User: How does the starting design, a 90-residue minibinder, sit on its target, a bacteriocin immunity protein from Ligilactobacillus equi?

Target: MKHEERLAELNNKLGAFYEALDNETAQALVREAYYQINQGSPQANYHAIPQAMQELKRGLGTLSMRRANYLTGQSALLWRELEPYTRQSFLQNIGLARGYFG

Starting binder: MSEAAKAAEGFAKLVVKRPEESQKKIIKKLMKAKDKPPDEAIKALYEAAEEEGLSLDVVKEIEKLIKKGKSSFFDILMLFLYFLEKLKKQ

Structure prediction before any mutation:
């Protein structure tokens, strides 16, 4: 299993999403998620992914309830590519989270 | 903190002291380089620092990390942006 390759894929998607956003609050949420999964050792970064992505989704959801349409064509498409990373089952399937059998 | 995070924070501490317009120029140049090969990204980093009058000591450390394969330029760039934001809010 190549955690570095899978993390690099996630990082690339986060970067593209960051660039496509034109909302500063949403961009700050992406910067926070990126920090959580990249500021530490490889093991700490790997283990931070589920919570970091769940927190990103929560923050974007909160922003959506208070502001109209911060996701546009490109950023909406990129979010659809990122949303699976917020789900434990998806992360387990691609090797970025520990399976249910521990 | 990782070596990449420490280097990114060090660079952000230099950049935050520059006028806002200088900070924007640095960010723009680095963002244009985010998908470039390592040598081109390193060149953009040096150019951004030189053009805006920054010390090159931290840039040399970032270059070493990238050349050793320890960190990608993009990883360092995103960490830099995070730290720059936090320092500006202090």
């Amino acid at each position: 299993m190549k955690h570095e390759e899978r993390l690099a894929e996630l990082n690339n998607k986060l970067g593209a999403f960051y660039e496509a956003l034109d909302n500063e609050t949403a961009q700050a949420l992406v910067r926070e998620a990126y920090y959580q999964i990249n500021q530490g050792s490889p093991q700490a970064n790997y283990h931070a992914i589920p919570q970091a992505m769940q927190e990103l989704k929560r923050g974007l959801g909160t922003l959506s309830m208070r502001r109209a349409n911060y996701l546009t064509g490109q950023s909406a498409l990129l979010w659809r590519e990122l949303e699976p990373y917020t789900r434990q089952s998806f992360l387990q399937n691609i090797g970025l989270a520990r399976g249910y059998f521990g | 903190m990782s070596e990449a995070a420490k280097a990114a924070e060090g660079f952000a501490k230099l950049v935050v002291k520059r006028p806002e317009e200088s900070q924007k120029k640095i960010i723009k140049k680095l963002m244009k380089a985010k998908d470039k090969p390592p040598d081109e990204a390193i060149k953009a980093l040096y150019e951004a620092a030189e053009e805006e009058g920054l010390s090159l000591d931290v840039v040399k450390e970032i270059e070493k990390l990238i050349k050793k394969g320890k960190s990608s330029f993009f990883d360092i760039l995103m960490l830099f942006l995070y730290f720059l934001e936090k320092l500006k809010k202090q």

Expert: The binder's helix 5 lies across target G15, Y18, R31, E32, Y34 and Y35. Its N-terminus meets the target's Q39–G40 loop, and binder K34 in helix 2 pairs with target E19. All structures and outcomes here are computational predictions about the interface, not measurements. Each variant is compared with the template, the best design so far.

User: Binder S2 hydrogen-bonds to target Q39 and rests against G40, while G10 in helix 1 makes no steady contact. Does S2N/G10A make the binder less effective?

Expert: No, it is predicted to be far more effective, and becomes the template. N2 hydrogen-bonds to the backbone of target N38, Q39 and G40. Its amide may anchor the terminus, while A10, still out of contact, may steady the helix. Neither is tested alone.

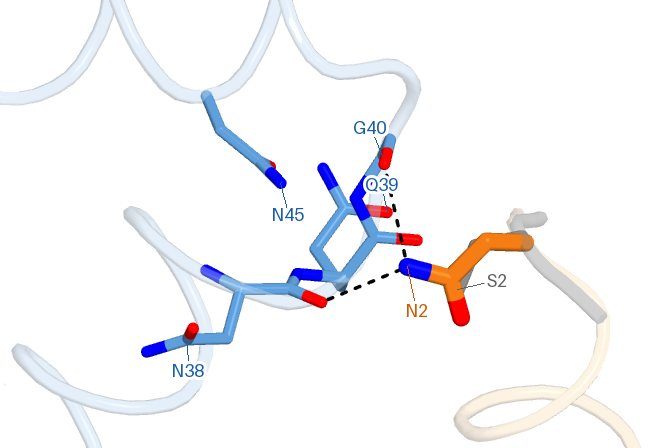
S2N beside target N38, Q39, G40 and N45, with the old side chain gray, the new one orange and target residues blue. The close-ups each come from a single predicted structure, whose polar contacts are dashed; the text goes by what most predictions agree on, which may be fewer bonds.

User: Binder D35 lies near the like-charged target E19, M78 packs against target Y18, R31 and Y34, and K86 pairs with target E32. Would D35S/M78L/K86R make the complex more or less stable?

Expert: Much less stable, by prediction, with no reliable pose. Branched leucine may fit poorly between the tyrosines, but any of these mutations could be responsible.

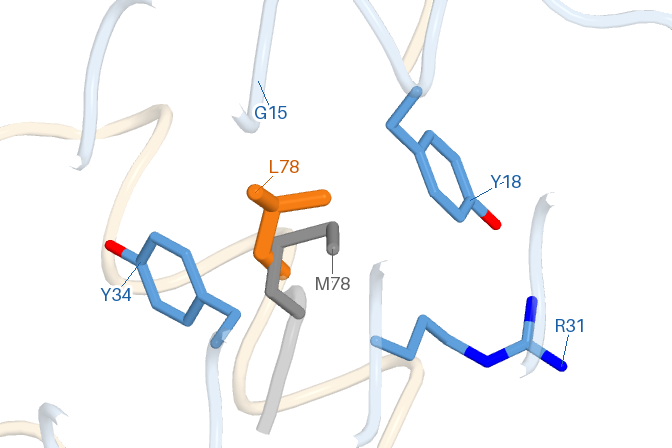
M78L with target G15, Y18, R31 and Y34.

User: Binder M1 grazes target Y35 and Q39, K34 lies against target E19, and L79 against target Y35. Is M1L/K34D/L79R worse at binding than the template?

Expert: Yes, it is predicted to be far worse, and finds no convincing placement. Aspartate could repel target E19, and arginine may bury a charge in a hydrophobic contact.

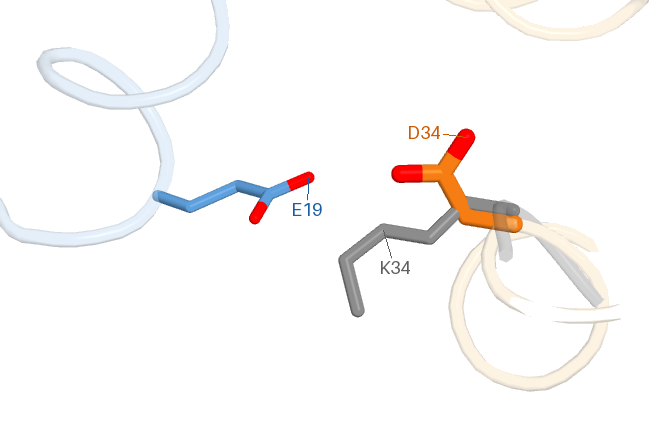
K34D near target E19, with the variant laid onto the template's pose.

User: Binder Y82 packs against target R31, E32 and Y35. How would M1S/Y82W, which also replaces that lightly touching M1, change engagement?

Expert: It greatly weakens predicted engagement. W82 keeps those neighbours and hydrogen-bonds to target E32. S1 bonds to the backbone of target N38, but binder N2 loses its bond there and much of its hold on Q39. The rearranged terminus or the bulkier ring may outweigh the new bonds.

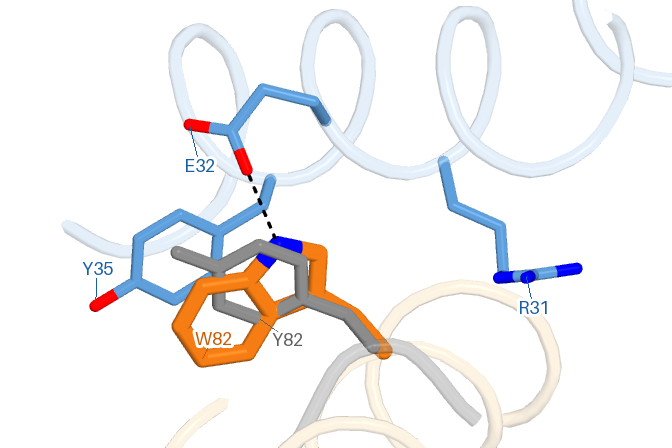
Y82W with target R31, E32 and Y35.

User: Binder D75 touches and hydrogen-bonds to target Y34. True or false: with D75N, the binder no longer binds as well.

Expert: False; it is predicted to bind far better, and this is the new template. N75 keeps both interactions. Binder L79 now reaches target Y34, L81 meets Y18 and K34 forms a salt bridge with E19, although M78 leaves R31. A neutral amide probably keeps the bond without the cost of partly burying a charge.

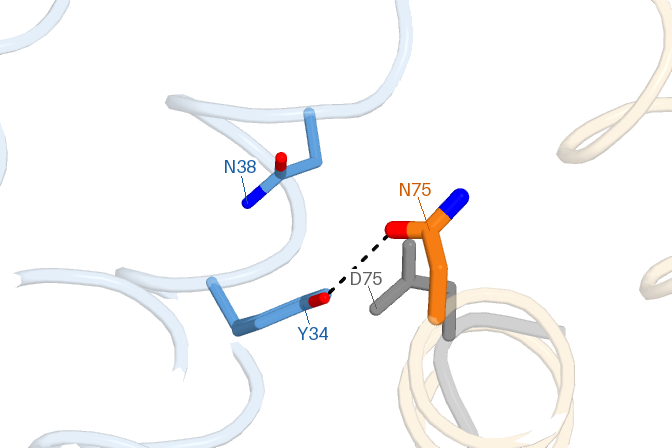
D75N with target Y34 and N38.

User: Binder I26, in helix 2, has no lasting target contact. Does I26V make the binder less effective?

Expert: No, it is predicted to be about equally effective, so the template keeps I26. V26 also stays off the target, which probably explains why losing a methyl group matters little.

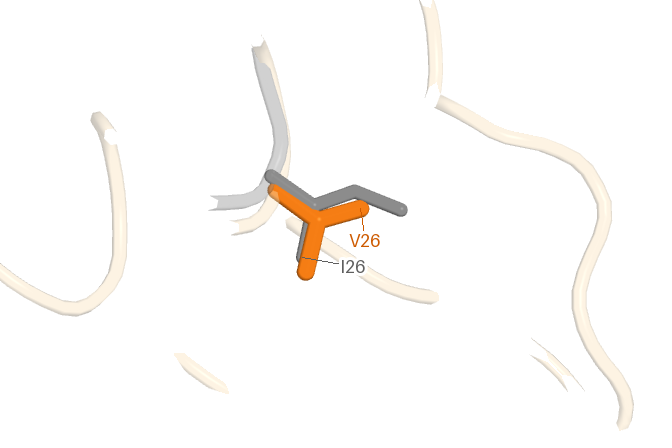
I26V, with no target residue close enough to draw.

User: Binder N2 holds the target's N38–G40 backbone, E51 in helix 3 is off the interface, and M78 touches target Y18 and Y34. Would N2S/E51K/M78F make the complex more or less stable?

Expert: Much less stable in the model. F78 adds target G15 and K51 stays out of contact, while binder L79 gains target Q39 and K34 stops packing against E19. S2 hydrogen-bonds only to target Q39, so a weaker terminal anchor is a plausible cause.

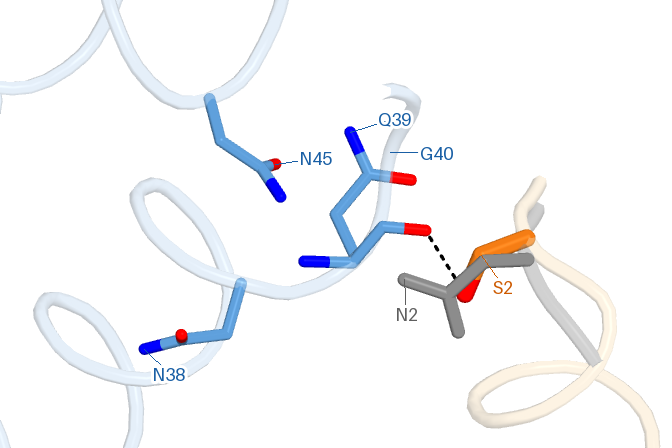
N2S with target N38, Q39, G40 and N45.

User: Binder F74 packs against target N11, G15 and Y34, and Y82 against R31, E32 and Y35. Is F74S/Y82E worse at binding than the template?

Expert: Yes, far worse by prediction, with no dependable pose. Losing both rings probably strips away packing surface, and glutamate could repel target E32.

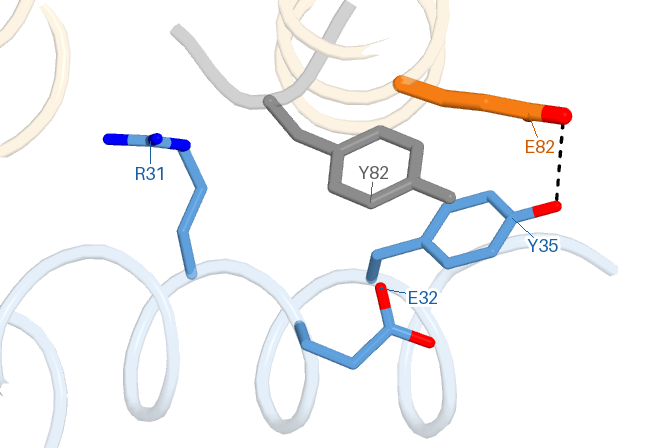
Y82E with target R31, E32 and Y35.

User: Binder A7 makes no steady contact, M78 sits against target Y18 and Y34, and L81 against Y18. How would A7L/M78F/L81I change engagement?

Expert: It strengthens predicted engagement and becomes the template. F78 adds target G15, I81 adds R31, and L7 stays off the target. Binder F74 shifts from target G15 to N12, D35 no longer crowds target E19, and K34 stops packing there but keeps its salt bridge. The new ring may fill the space that glycine leaves open, though the credit cannot be divided. M78F alone seems unlikely to explain the N2S/E51K/M78F result.

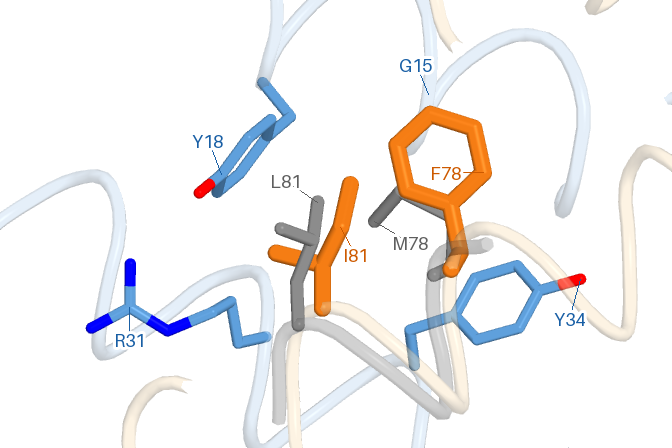
M78F and L81I with target G15, Y18, R31 and Y34.

User: Binder N75 hydrogen-bonds to target Y34. True or false: with N75I, the binder no longer binds as well.

Expert: True, it is predicted to bind less well. I75 rests against target N38 instead, and binder L79 loses target Y34, although F74 regains G15. Isoleucine cannot supply the side-chain hydrogen bond, so the site seems to want polarity without charge.

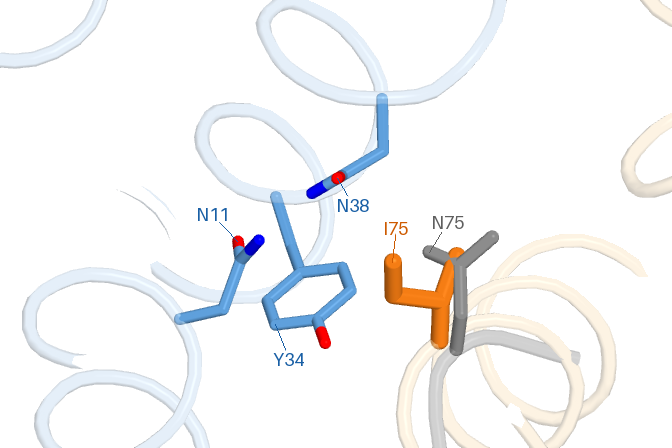
N75I with target N11, Y34 and N38.

User: Binder F83 packs against target Y35. Does N75L/F83Y, which also replaces the asparagine bonded to target Y34, make the binder less effective?

Expert: Yes, it is predicted to be far less effective, with no trustworthy pose. Leucine, like isoleucine, cannot make that bond. The added hydroxyl may contribute, but its effect is not isolated.

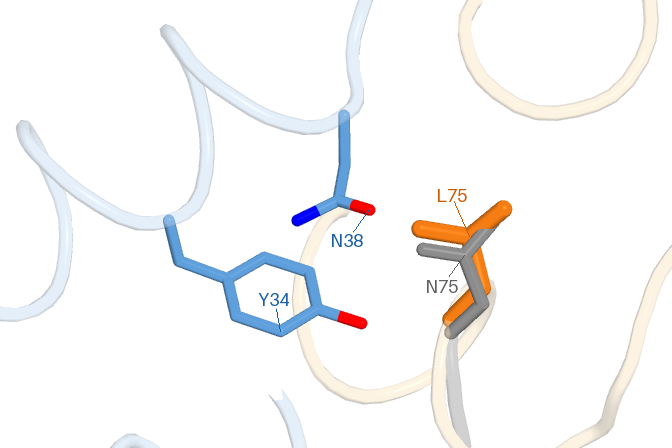
N75L near target Y34 and N38, with the variant laid onto the template's pose.

User: Binder A5, in helix 1, touches target Q39. Would A5P make the complex more or less stable?

Expert: Much less stable, as modelled. P5 still touches target Q39, but binder N2 loses its bonds and packing there and settles against G40. Proline's rigid ring and missing backbone NH probably reshape the start of the helix, displacing the anchor.

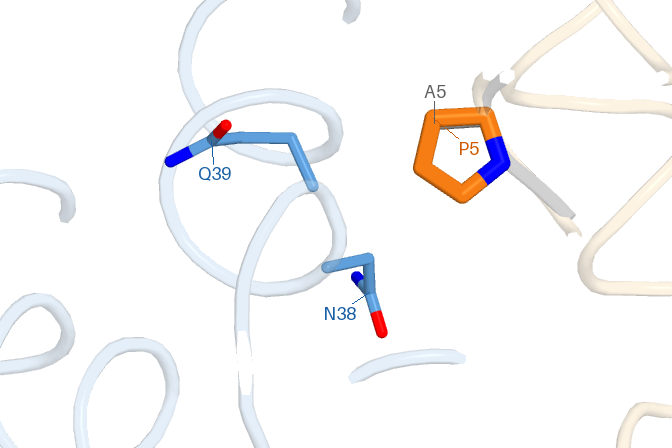
A5P with target N38 and Q39.

User: Binder F74 contacts target N11, N12 and Y34, while E85 lies against target R31, near the like-charged E24. Is F74Q/E85R worse at binding than the template?

Expert: Yes, it is predicted to be far worse, and the binder adopts a different pose. Q74 only brushes target R31 and Y35, while R85 touches N38 and bonds to its backbone. Losing the ring, or placing a positive charge beside target R31, may undermine the original arrangement.

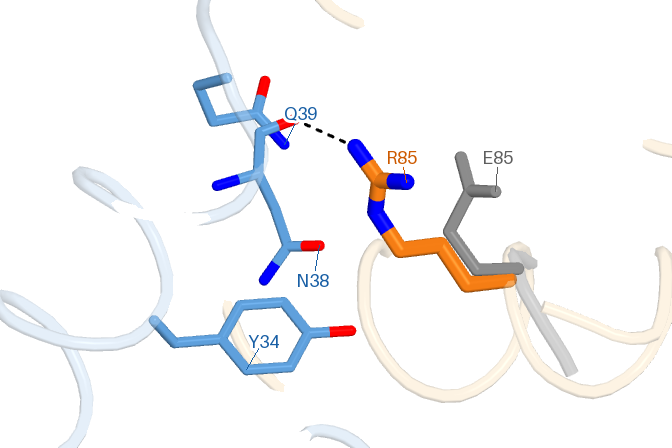
E85R with target Y34, N38 and Q39, with the old binder laid onto the new pose.

User: Binder I81 packs against target Y18 and R31, and Y82 against R31, E32 and Y35. How would I81Q/Y82F change engagement?

Expert: It sharply weakens predicted engagement, leaving the placement uncertain. Glutamine may suit a hydrophobic contact poorly, and phenylalanine lacks a hydroxyl that could suit the charged neighbours.

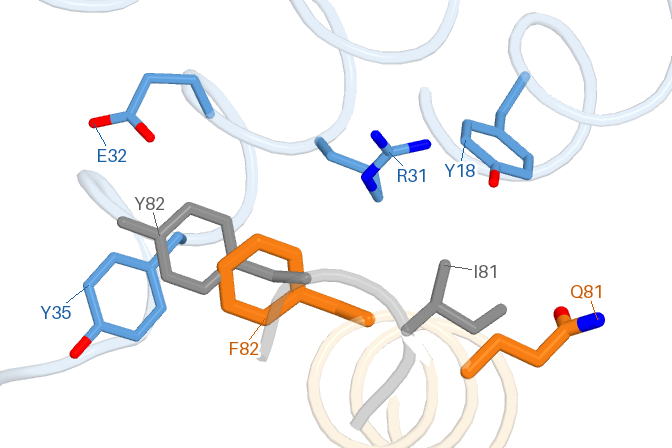
I81Q and Y82F with target Y18, R31, E32 and Y35.

User: Binder F74 sits against target N11, N12 and Y34, and L79 against Y34, Y35 and N38. True or false: with F74R/L79F, the binder no longer binds as well.

Expert: True, predicted binding is much poorer, and no clear pose emerges. Arginine brings charge to an uncharged patch, and phenylalanine may be too bulky for leucine's space.

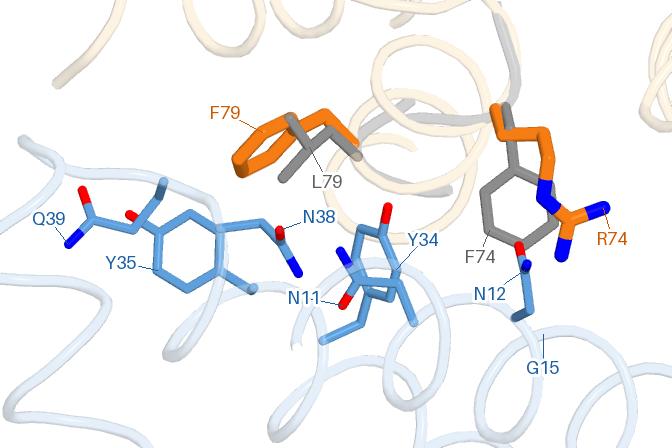
F74R and L79F near target N11, N12, G15, Y34, Y35, N38 and Q39, with the variant laid onto the template's pose.

User: Binder N2 bonds to the target's N38–G40 backbone, N75 bonds to Y34, and I81 touches Y18 and R31. Does N2S/N75L/I81L make the binder less effective?

Expert: Yes, far less effective by prediction, without a reliable pose. S2 and L81 both appear in the starting design, but giving up both asparagines together may cost too much hydrogen bonding.

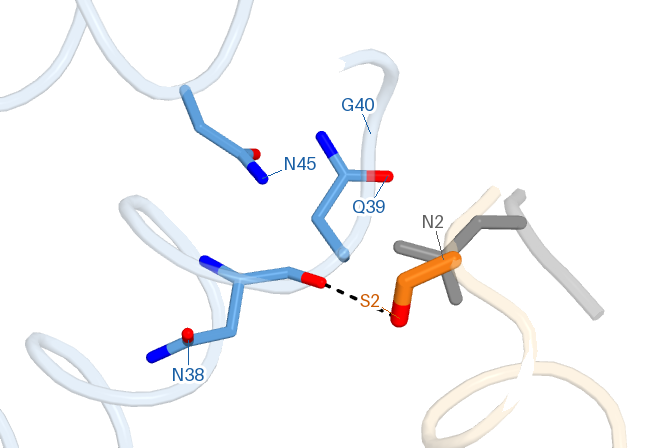
N2S with target N38, Q39, G40 and N45.

User: Binder K34 pairs with target E19, F78 covers target G15, Y18 and Y34, and L79 meets target Y34, Y35 and N38. Would K34Q/F78Y/L79V make the complex more or less stable?

Expert: Much less stable, by prediction, with no credible placement. Glutamine cannot form a salt bridge, tyrosine may bury a hydroxyl, and valine has less reach.

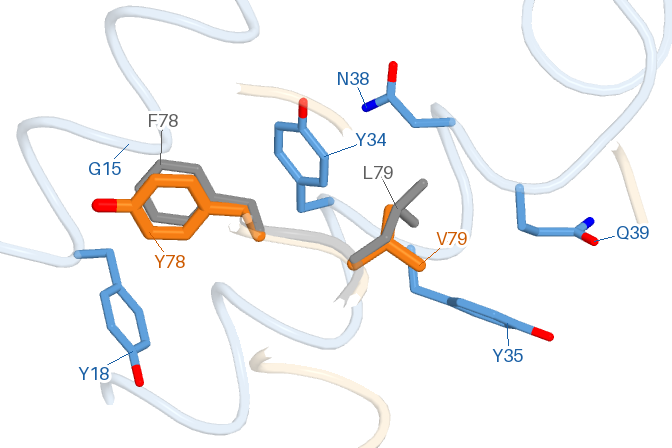
F78Y and L79V near target G15, Y18, Y34, Y35, N38 and Q39, with the variant laid onto the template's pose.

User: Is K34Q alone, at the binder lysine paired with target E19, worse at binding than the template?

Expert: Yes, it is predicted to be far worse, again without a dependable pose. The positive charge probably helps position the binder, and its loss could by itself account for the K34Q/F78Y/L79V result.

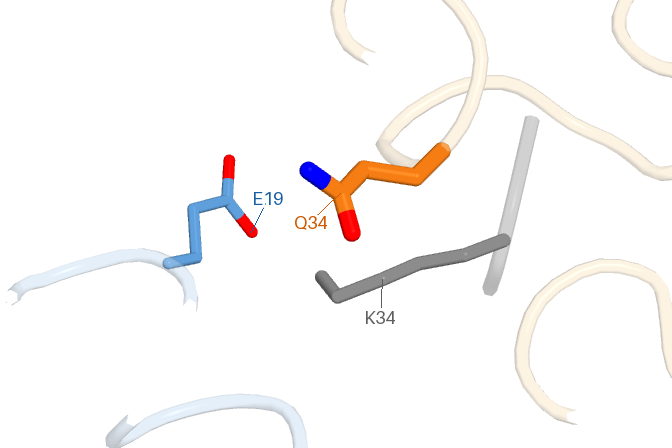
K34Q near target E19.

User: Which design is best overall?

Expert: The template carrying S2N/A7L/G10A/D75N/M78F/L81I, which has a confidently modelled interface and is predicted to bind far better than the starting design.

Final binder: MNEAAKLAEAFAKLVVKRPEESQKKIIKKLMKAKDKPPDEAIKALYEAAEEEGLSLDVVKEIEKLIKKGKSSFFNILFLFIYFLEKLKKQ

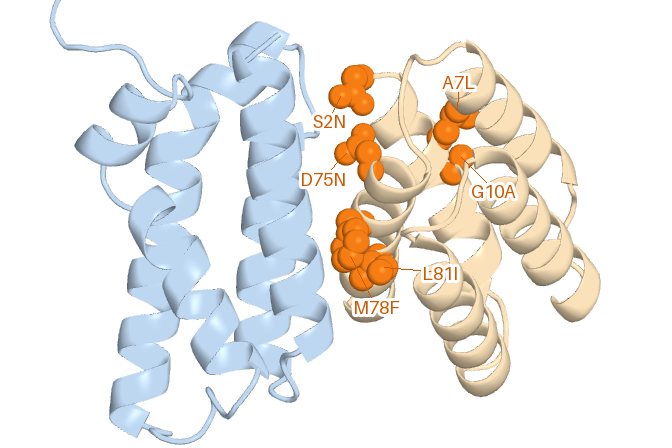
The whole final complex, with the target pale blue, the binder pale orange and side chains that differ from the start as orange spheres.

User: What does this target want from a binder?

Expert: The predictions favor a hydrophobic and aromatic face on binder helix 5: F74 and F78 over the target patch from N11 to Y18 and Y34, aliphatic L79 and I81 alongside, and Y82 and F83 against target Y35. These preferences come from contacts and combined mutations, so each is tentative.

They also favor polar anchors around that face. The clearest are a neutral hydrogen-bonding side chain at binder position 75, facing target Y34, and a positive charge at binder position 34, facing target E19. Asparagine at binder position 2 appears to suit the target's N38–G40 backbone.

In the binder, they argue against proline at position 5, aspartate or an aliphatic residue at 75, removing the charge at 34 and, less certainly, polar or charged replacements in the hydrophobic face.